The target is the chemotaxis protein CheW from Thiofilum.

Target sequence: MSVETASANVVSSTTPLTQFYYQVGTHALLLEPDTLAEVLMQVSHSPLPFPPNWCKGLVAVRGDFYPLVDMHYILYGQTSTLQNPKLLWLKPAHSSAIVITCDSYPKALKFDNSPTPSTHDAPLPSWIHGVIHYNDKTLLLADHQTLIQRLMQATHL

Starting nanobody, numbered sequentially along the chain: QVQLVESGGGSVQAGGSLRLSCAASGKIFSDGAMGWFRQAPGKEREGVAALNLFGINTYYADSVKGRFTVSLDNAKNTVYLQMNSLKPEDTALYYCAASTSGGVDWFYRPTAPYWGQGTQVTVSA

Co-folded model of the target and the binder:
Amino acid sequence: MSVETASANVVSSTTPLTQFYYQVGTHALLLEPDTLAEVLMQVSHSPLPFPPNWCKGLVAVRGDFYPLVDMHYILYGQTSTLQNPKLLWLKPAHSSAIVITCDSYPKALKFDNSPTPSTHDAPLPSWIHGVIHYNDKTLLLADHQTLIQRLMQATHL
Amino acid sequence: QVQLVESGGGSVQAGGSLRLSCAASGKIFSDGAMGWFRQAPGKEREGVAALNLFGINTYYADSVKGRFTVSLDNAKNTVYLQMNSLKPEDTALYYCAASTSGGVDWFYRPTAPYWGQGTQVTVSA
Repeated sequence: MSVETASANVVSSTTPLTQFYYQVGTHALLLEPDTLAEVLMQVSHSPLPFPPNWCKGLVAVRGDFYPLVDMHYILYGQTSTLQNPKLLWLKPAHSSAIVITCDSYPKALKFDNSPTPSTHDAPLPSWIHGVIHYNDKTLLLADHQTLIQRLMQATHL
Repeated sequence: QVQLVESGGGSVQAGGSLRLSCAASGKIFSDGAMGWFRQAPGKEREGVAALNLFGINTYYADSVKGRFTVSLDNAKNTVYLQMNSLKPEDTALYYCAASTSGGVDWFYRPTAPYWGQGTQVTVSA
């Protein structure tokens, strides 16, 4: 019956007019304004023995190692088969960083008018606050701090 | 250490509706998967519906698409199966199942590490 539980206020009241999103398969994820993001251009990853299913290995960034998160596995429950995934280093304000896979380089999105709340035909995990529609795009409102916290809690490495 | 408690089964006439609930306890919730399987007499257990607790997709057997809906209440650690337009062939013992890691690939190979005791659904013509 009702889909108005998605809050337009999350985007319009606290979100800057320009935000960035990244693509994973058919879905776009909106980066929260206080998460730092950096495109990694020419990196390789090292395999881990017995990694969690979401983990494709470790990526070295400026002398530190970060887990490489398979975002297709996270969103769709199946390991990515991308031939040339893009790697994005993400650092939320109050958590450790990770590196994620995504389908294309992040893009800027300017909110010249208010986005409308939208729905997803499946339940949303706790790290996705809601869904919005803006122009011809459907965007998942991500909380990468919560995602990282859950990934680290689930792993007993 | 994961416990699954099912409820909501019963008897209904064809065309009716039932809602199954499965409450989960333990450490499975944050990165696991949950779903529903069923087993009719003389048949193998089959996946009915499932979702990934990290992700955004649901999965359904072809025979139930459009009639059954799986949903999640994160606050209660509970997965629901709304079954509408029930048919006599939906009669089965319905099991909640869960995995503490990974995606929903166990839905296609019914080998989940945790199972509920099952709840009977009977649909009369």

Every structure and effect described here is computed, and none has been confirmed by experiment.

## Design 1: F54L

The binding prediction for F54L, in the binder's CDR2, is a large gain over the starting design. Phe54 rests against target Ile74, Leu147, Arg150 and Leu151, and its backbone hydrogen-bonds to target Trp127. Leucine gives up Leu147, keeps the rest and adds packing against Trp127. Nearby, binder Ile56 and Thr58 pick up target Pro125 and Pro123 respectively, though some contacts elsewhere disappear. A smaller, flexible hydrophobic side chain may settle into this largely helical patch more easily than a rigid ring. This design becomes the current lead.

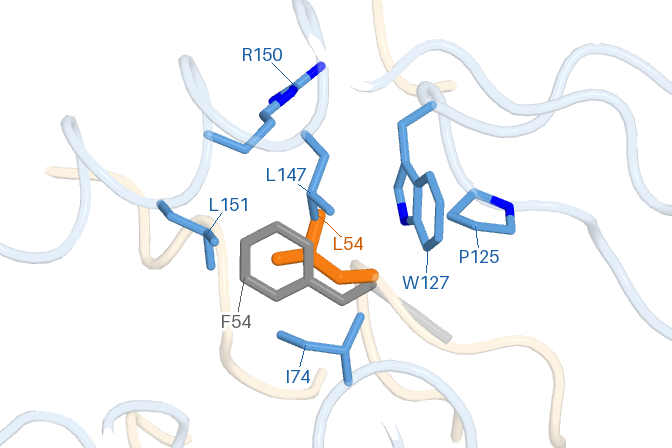
F54L, with the old side chain in gray, the new one in orange and target residues, including Ile74, Trp127, Arg150 and Leu151, in blue. These views use one predicted model apiece and draw its polar contacts as dashes; some don't hold up in repeat predictions, and the text doesn't count them.

## Design 2: I56P

The predicted effect of I56P in CDR2, judged against the current lead, is a large reduction in binding. Ile56 touches target His27, Leu75, Tyr76, His120, Pro125 and Leu140, and its backbone hydrogen-bonds to Leu75 and His120. Proline keeps His27, Leu75 and Leu140 and reaches target Ile128, but makes neither bond. Its ring removes the backbone NH and restricts the loop's shape, which probably explains the loss.

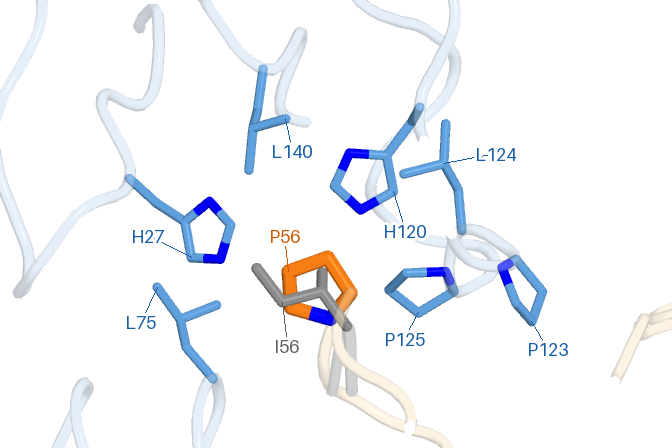
I56P among target residues including His27, Leu75, His120 and Leu140.

## Design 3: L53Q and L54G

With L53Q and L54G in CDR2, the binder is expected to fall far short of the current lead. Leu53 only grazes target Pro125, whereas Gln53 lies against target Tyr73 in a different binding pose. Gly54 holds no steady contact. Removing the leucine at 54 plausibly releases a hydrophobic anchor, although the two replacements cannot be judged separately.

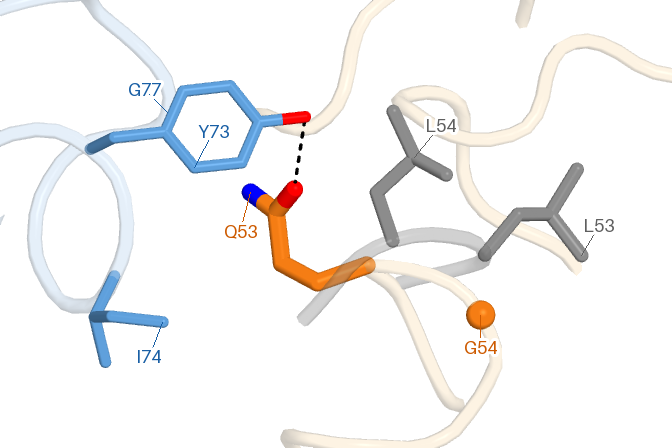
L53Q and L54G near target Tyr73, Ile74 and Gly77, with the old binder laid onto the new pose.

## Design 4: L53R and G55S

The CDR2 pair L53R and G55S is flagged for a large predicted loss of affinity. Arg53, like the leucine before it, hardly reaches the target. Gly55 makes a backbone-to-backbone hydrogen bond with target Ile74, while Ser55 bonds to the backbone of target Leu75 instead. Binder Ile56 also loses its packing against target Tyr76 and His120. Glycine may allow a loop shape that serine disturbs, but the arginine could contribute too.

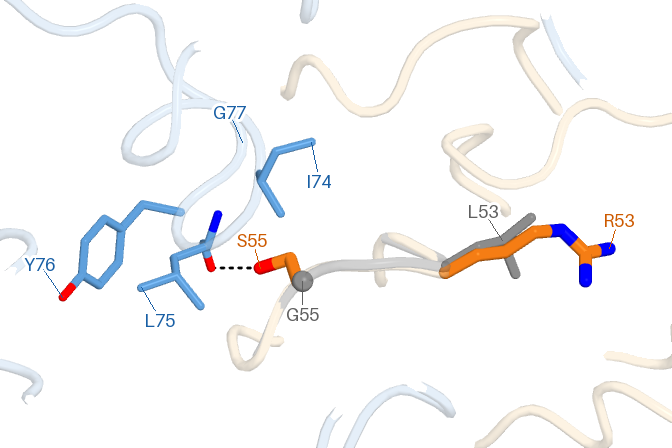
L53R and G55S beside target Ile74, Leu75, Tyr76 and Gly77.

## Design 5: L51W and L54F

If you make L51W and L54F in CDR2, predicted binding drops far below that of the current lead. Trp51 meets target Pro123 just as leucine does, finding no new partner for its bulk. Phe54 regains target Leu147 but no longer packs against Ile74 or Trp127. Because this reverses the favorable replacement of design 1, the phenylalanine is a likely cause, and the tryptophan's share is unknown.

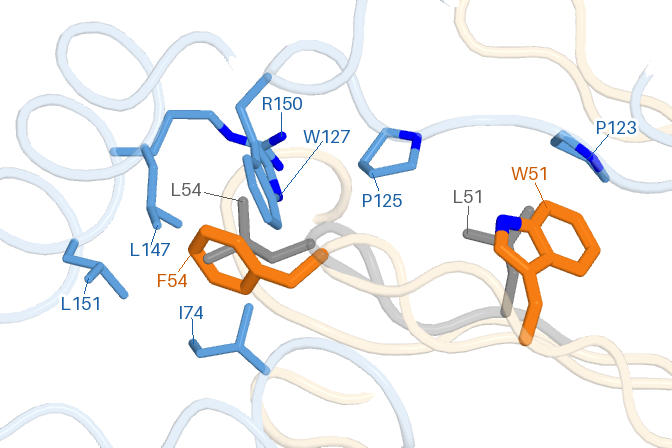
L51W and L54F with target residues including Ile74, Pro123, Trp127 and Leu147.

## Design 6: T58Y

T58Y in CDR2 is flagged as looser in predicted binding than the current lead. Thr58 sits against target Ala122 and Pro123. Tyrosine keeps Pro123 and hydrogen-bonds to its backbone, but leaves Ala122. Meanwhile, binder Leu51 loses Pro123, and binder Ile56 loses both its packing and its hydrogen bond with target His120. The larger ring seems to win one bond at the expense of its neighbors' fit.

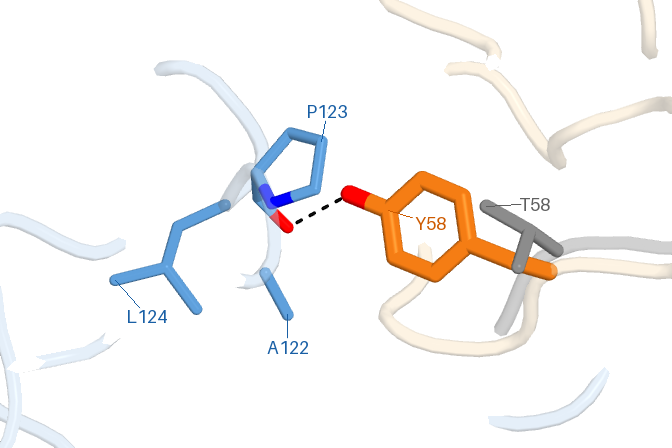
T58Y beside target Ala122, Pro123 and Leu124.

## Design 7: L51T

The computed binding call for L51T in CDR2 is a loss against the current lead. Leu51 leans on target Pro123, which the shorter, more polar threonine scarcely reaches. Binder Leu54 also stops packing against target Trp127. The proline ring offers a nonpolar surface, and leucine probably has the length to cover it.

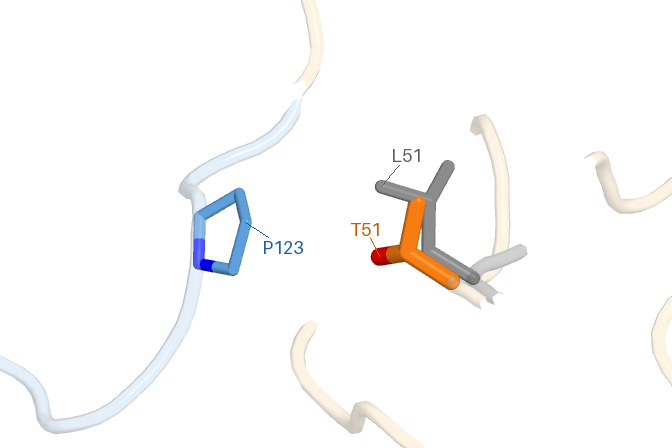
L51T next to target Pro123.

## Design 8: S30N and L54D

The modelled effect of S30N in CDR1 with L54D in CDR2 is a large reduction in binding. In the current lead, Ser30 touches target Arg150, and Leu54 lies among target Ile74, Trp127, Arg150 and Leu151. The variant has no reliable pose, so its contacts cannot be read. Burying a charged aspartate in that mostly nonpolar patch is probably costly, even near an arginine, though S30N may also matter.

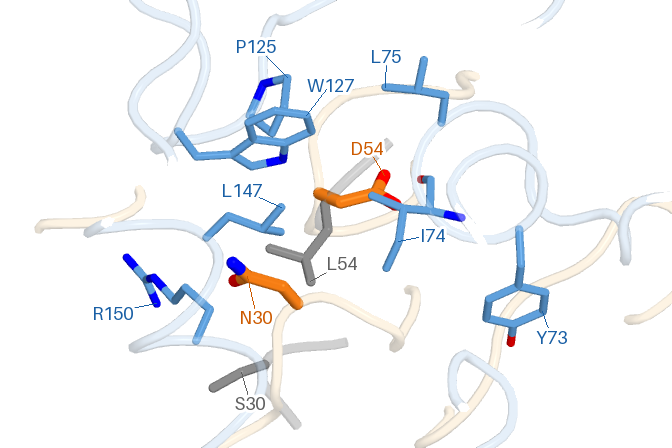
S30N and L54D laid onto the earlier design's pose, near target Ile74, Trp127, Leu147 and Arg150.

## Design 9: S30D and I56T

As long as it carries S30D in CDR1 and I56T in CDR2, the binder is predicted to trail the current lead by a wide margin. It cannot be placed on the target with confidence. Threonine keeps isoleucine's branching but offers less nonpolar surface to target Leu75 and Leu140, which may be the problem. Nothing shows whether Asp30 pairs with target Arg150, the residue that Ser30 touches.

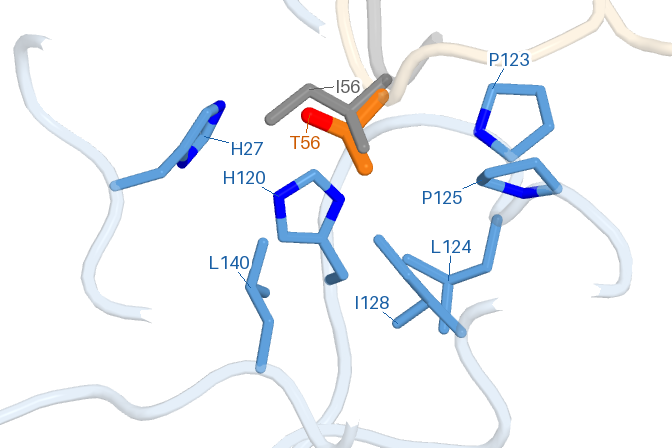
I56T with target residues including His27, His120, Pro125 and Leu140.

## Design 10: L54V and N57G

The flag on L54V with N57G, both in CDR2, is a large predicted affinity loss. Val54 keeps target Ile74 and the backbone bond to Trp127, but loses leucine's packing against Trp127, Arg150 and Leu151. Asn57 only brushes target Leu75 and Tyr76, while Gly57 forms a backbone-to-backbone bond with Leu75. Valine may be too short to span its patch, and glycine may loosen the loop despite the new bond.

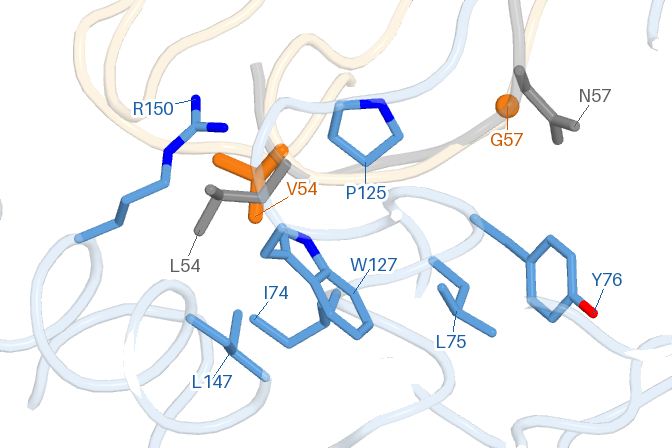
L54V and N57G with target residues including Ile74, Leu75, Trp127 and Arg150.

## Design 11: I56W and S101I

If you make I56W in CDR2 and S101I in CDR3, expected binding goes down sharply from the current lead. No trustworthy pose emerges. Tryptophan may crowd the space that Ile56 fills around target Leu75 and His120, and an isoleucine side chain cannot reproduce the hydrogen bond from Ser101 to target Asn53. Either replacement, or both, could be responsible.

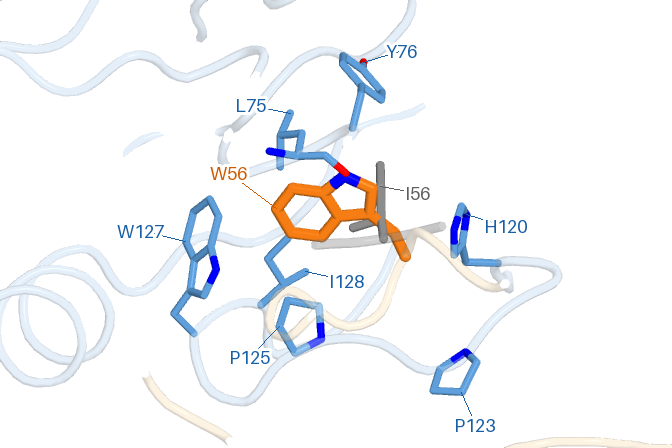
I56W laid onto the earlier design's pose, near target Leu75, Tyr76, His120 and Pro125.

## Design 12: N52L and G102A

N52L in CDR2 with G102A in CDR3 is flagged as tighter in predicted binding than the current lead. Asn52 merely skims target Tyr76 and Gly77, whereas Leu52 packs against Tyr76. Ala102 keeps glycine's backbone hydrogen bond to target Tyr73 and adds packing on that residue. Binder Asn57 now rests on Tyr76 and bonds to its backbone, although binder Ile56 loses target Pro125.

Both replacements put nonpolar surface beside a target tyrosine, which plausibly explains the gain, but neither is tested alone. This design becomes the current lead, carrying both forward with F54L.

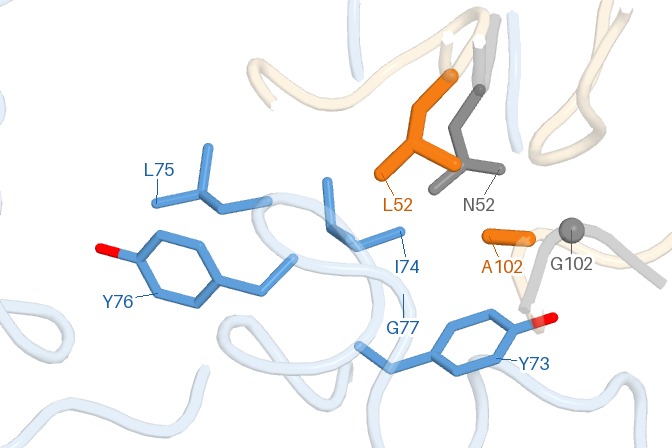
N52L and G102A along the target stretch from Tyr73 to Gly77.

## Design 13: I56P

The binding prediction for I56P, now made in the new lead, is a large loss. Here Ile56 contacts target His27, Leu75 and Tyr76. Proline keeps the first two but loses Tyr76 and the backbone bond with Leu75, and binder Asn57 loses its bond to Tyr76. The agreement with design 2 suggests that this position needs a backbone able to pair with the target's.

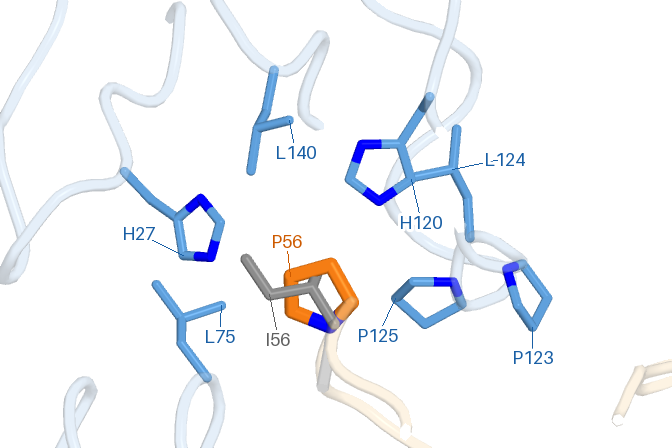
I56P with target residues including His27, Leu75, His120 and Pro123.

## Design 14: L54F and I56F

The computed effect of L54F with I56F in CDR2, judged against the current lead, is a large reduction in binding. Phe54 gains target Leu147 but loses Ile74 and Leu151. Phe56 keeps the backbone bond with target Leu75, drops Tyr76 and adds His120, Pro125, Ile128 and Leu140. Touching more residues therefore does not guarantee a better prediction. Designs 1 and 5 cast suspicion on Phe54, leaving the effect of Phe56 unresolved.

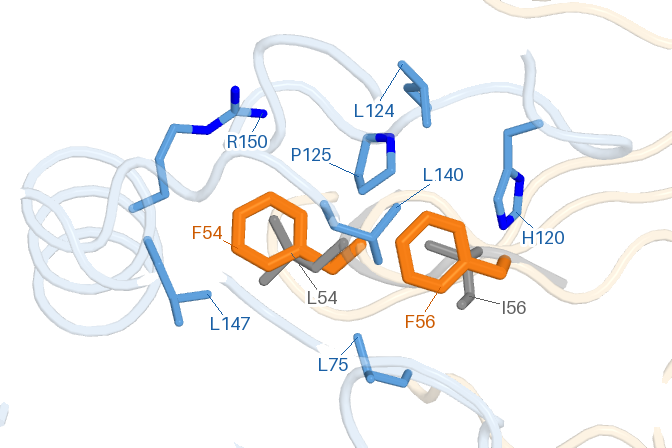
L54F and I56F with target residues including Leu75, His120, Leu140, Leu147 and Arg150.

## Design 15: N57I

With N57I included in CDR2, the binder is expected to bind far more weakly than the current lead. Asn57 lies against target Tyr76 and hydrogen-bonds to its backbone, a bond that an isoleucine side chain cannot make. Branching close to the backbone may also strain the loop. Both explanations are tentative because the variant has no dependable pose.

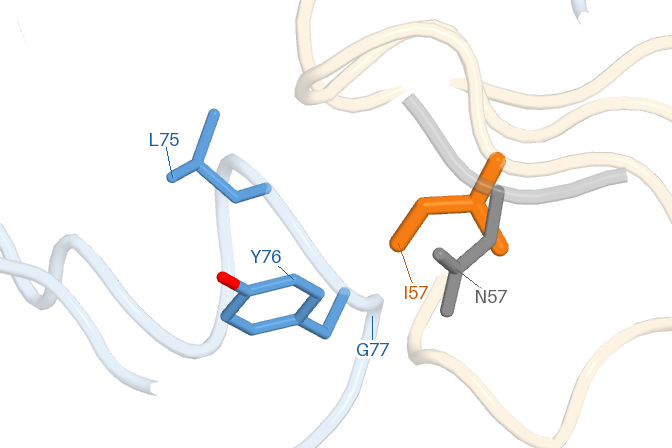
N57I laid onto the earlier design's pose, beside target Leu75, Tyr76 and Gly77.

## What the predictions favor

The best design overall is design 12, which combines N52L, F54L and G102A. It has a confidently modelled interface and is predicted to bind far better than the starting nanobody.

Final sequence: QVQLVESGGGSVQAGGSLRLSCAASGKIFSDGAMGWFRQAPGKEREGVAALLLLGINTYYADSVKGRFTVSLDNAKNTVYLQMNSLKPEDTALYYCAASTSAGVDWFYRPTAPYWGQGTQVTVSA

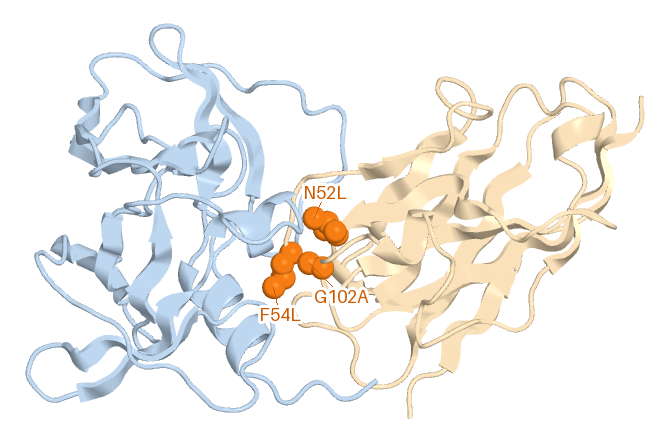
The whole final complex, with the target in pale blue, the binder in pale orange and side chains that differ from the start as orange spheres.

Against this CheW, the predictions favor an interface carried mainly by CDR2, with medium-sized aliphatic side chains. The clearest preference is leucine at binder position 54, facing target Ile74, Trp127, Arg150 and Leu151. Binder Leu51 covers target Pro123, with the compact Thr58 alongside, while binder Gly55 and Ile56 pair their backbones with target Ile74 and Leu75. Around target Tyr76 and Tyr73, binder Leu52 and Ala102 are favored as a pair, and position 57 does better with a hydrogen-bonding asparagine than with isoleucine.

The predictions argue against phenylalanine at binder position 54, proline at 56, threonine at 51 and tyrosine at 58. Glycine, valine or aspartate at 54, serine at 55, and threonine or aromatic residues at 56 also appear in much poorer designs, though only alongside other replacements. The favored approach is to add modest nonpolar packing while preserving the loop's hydrogen bonds to the target backbone.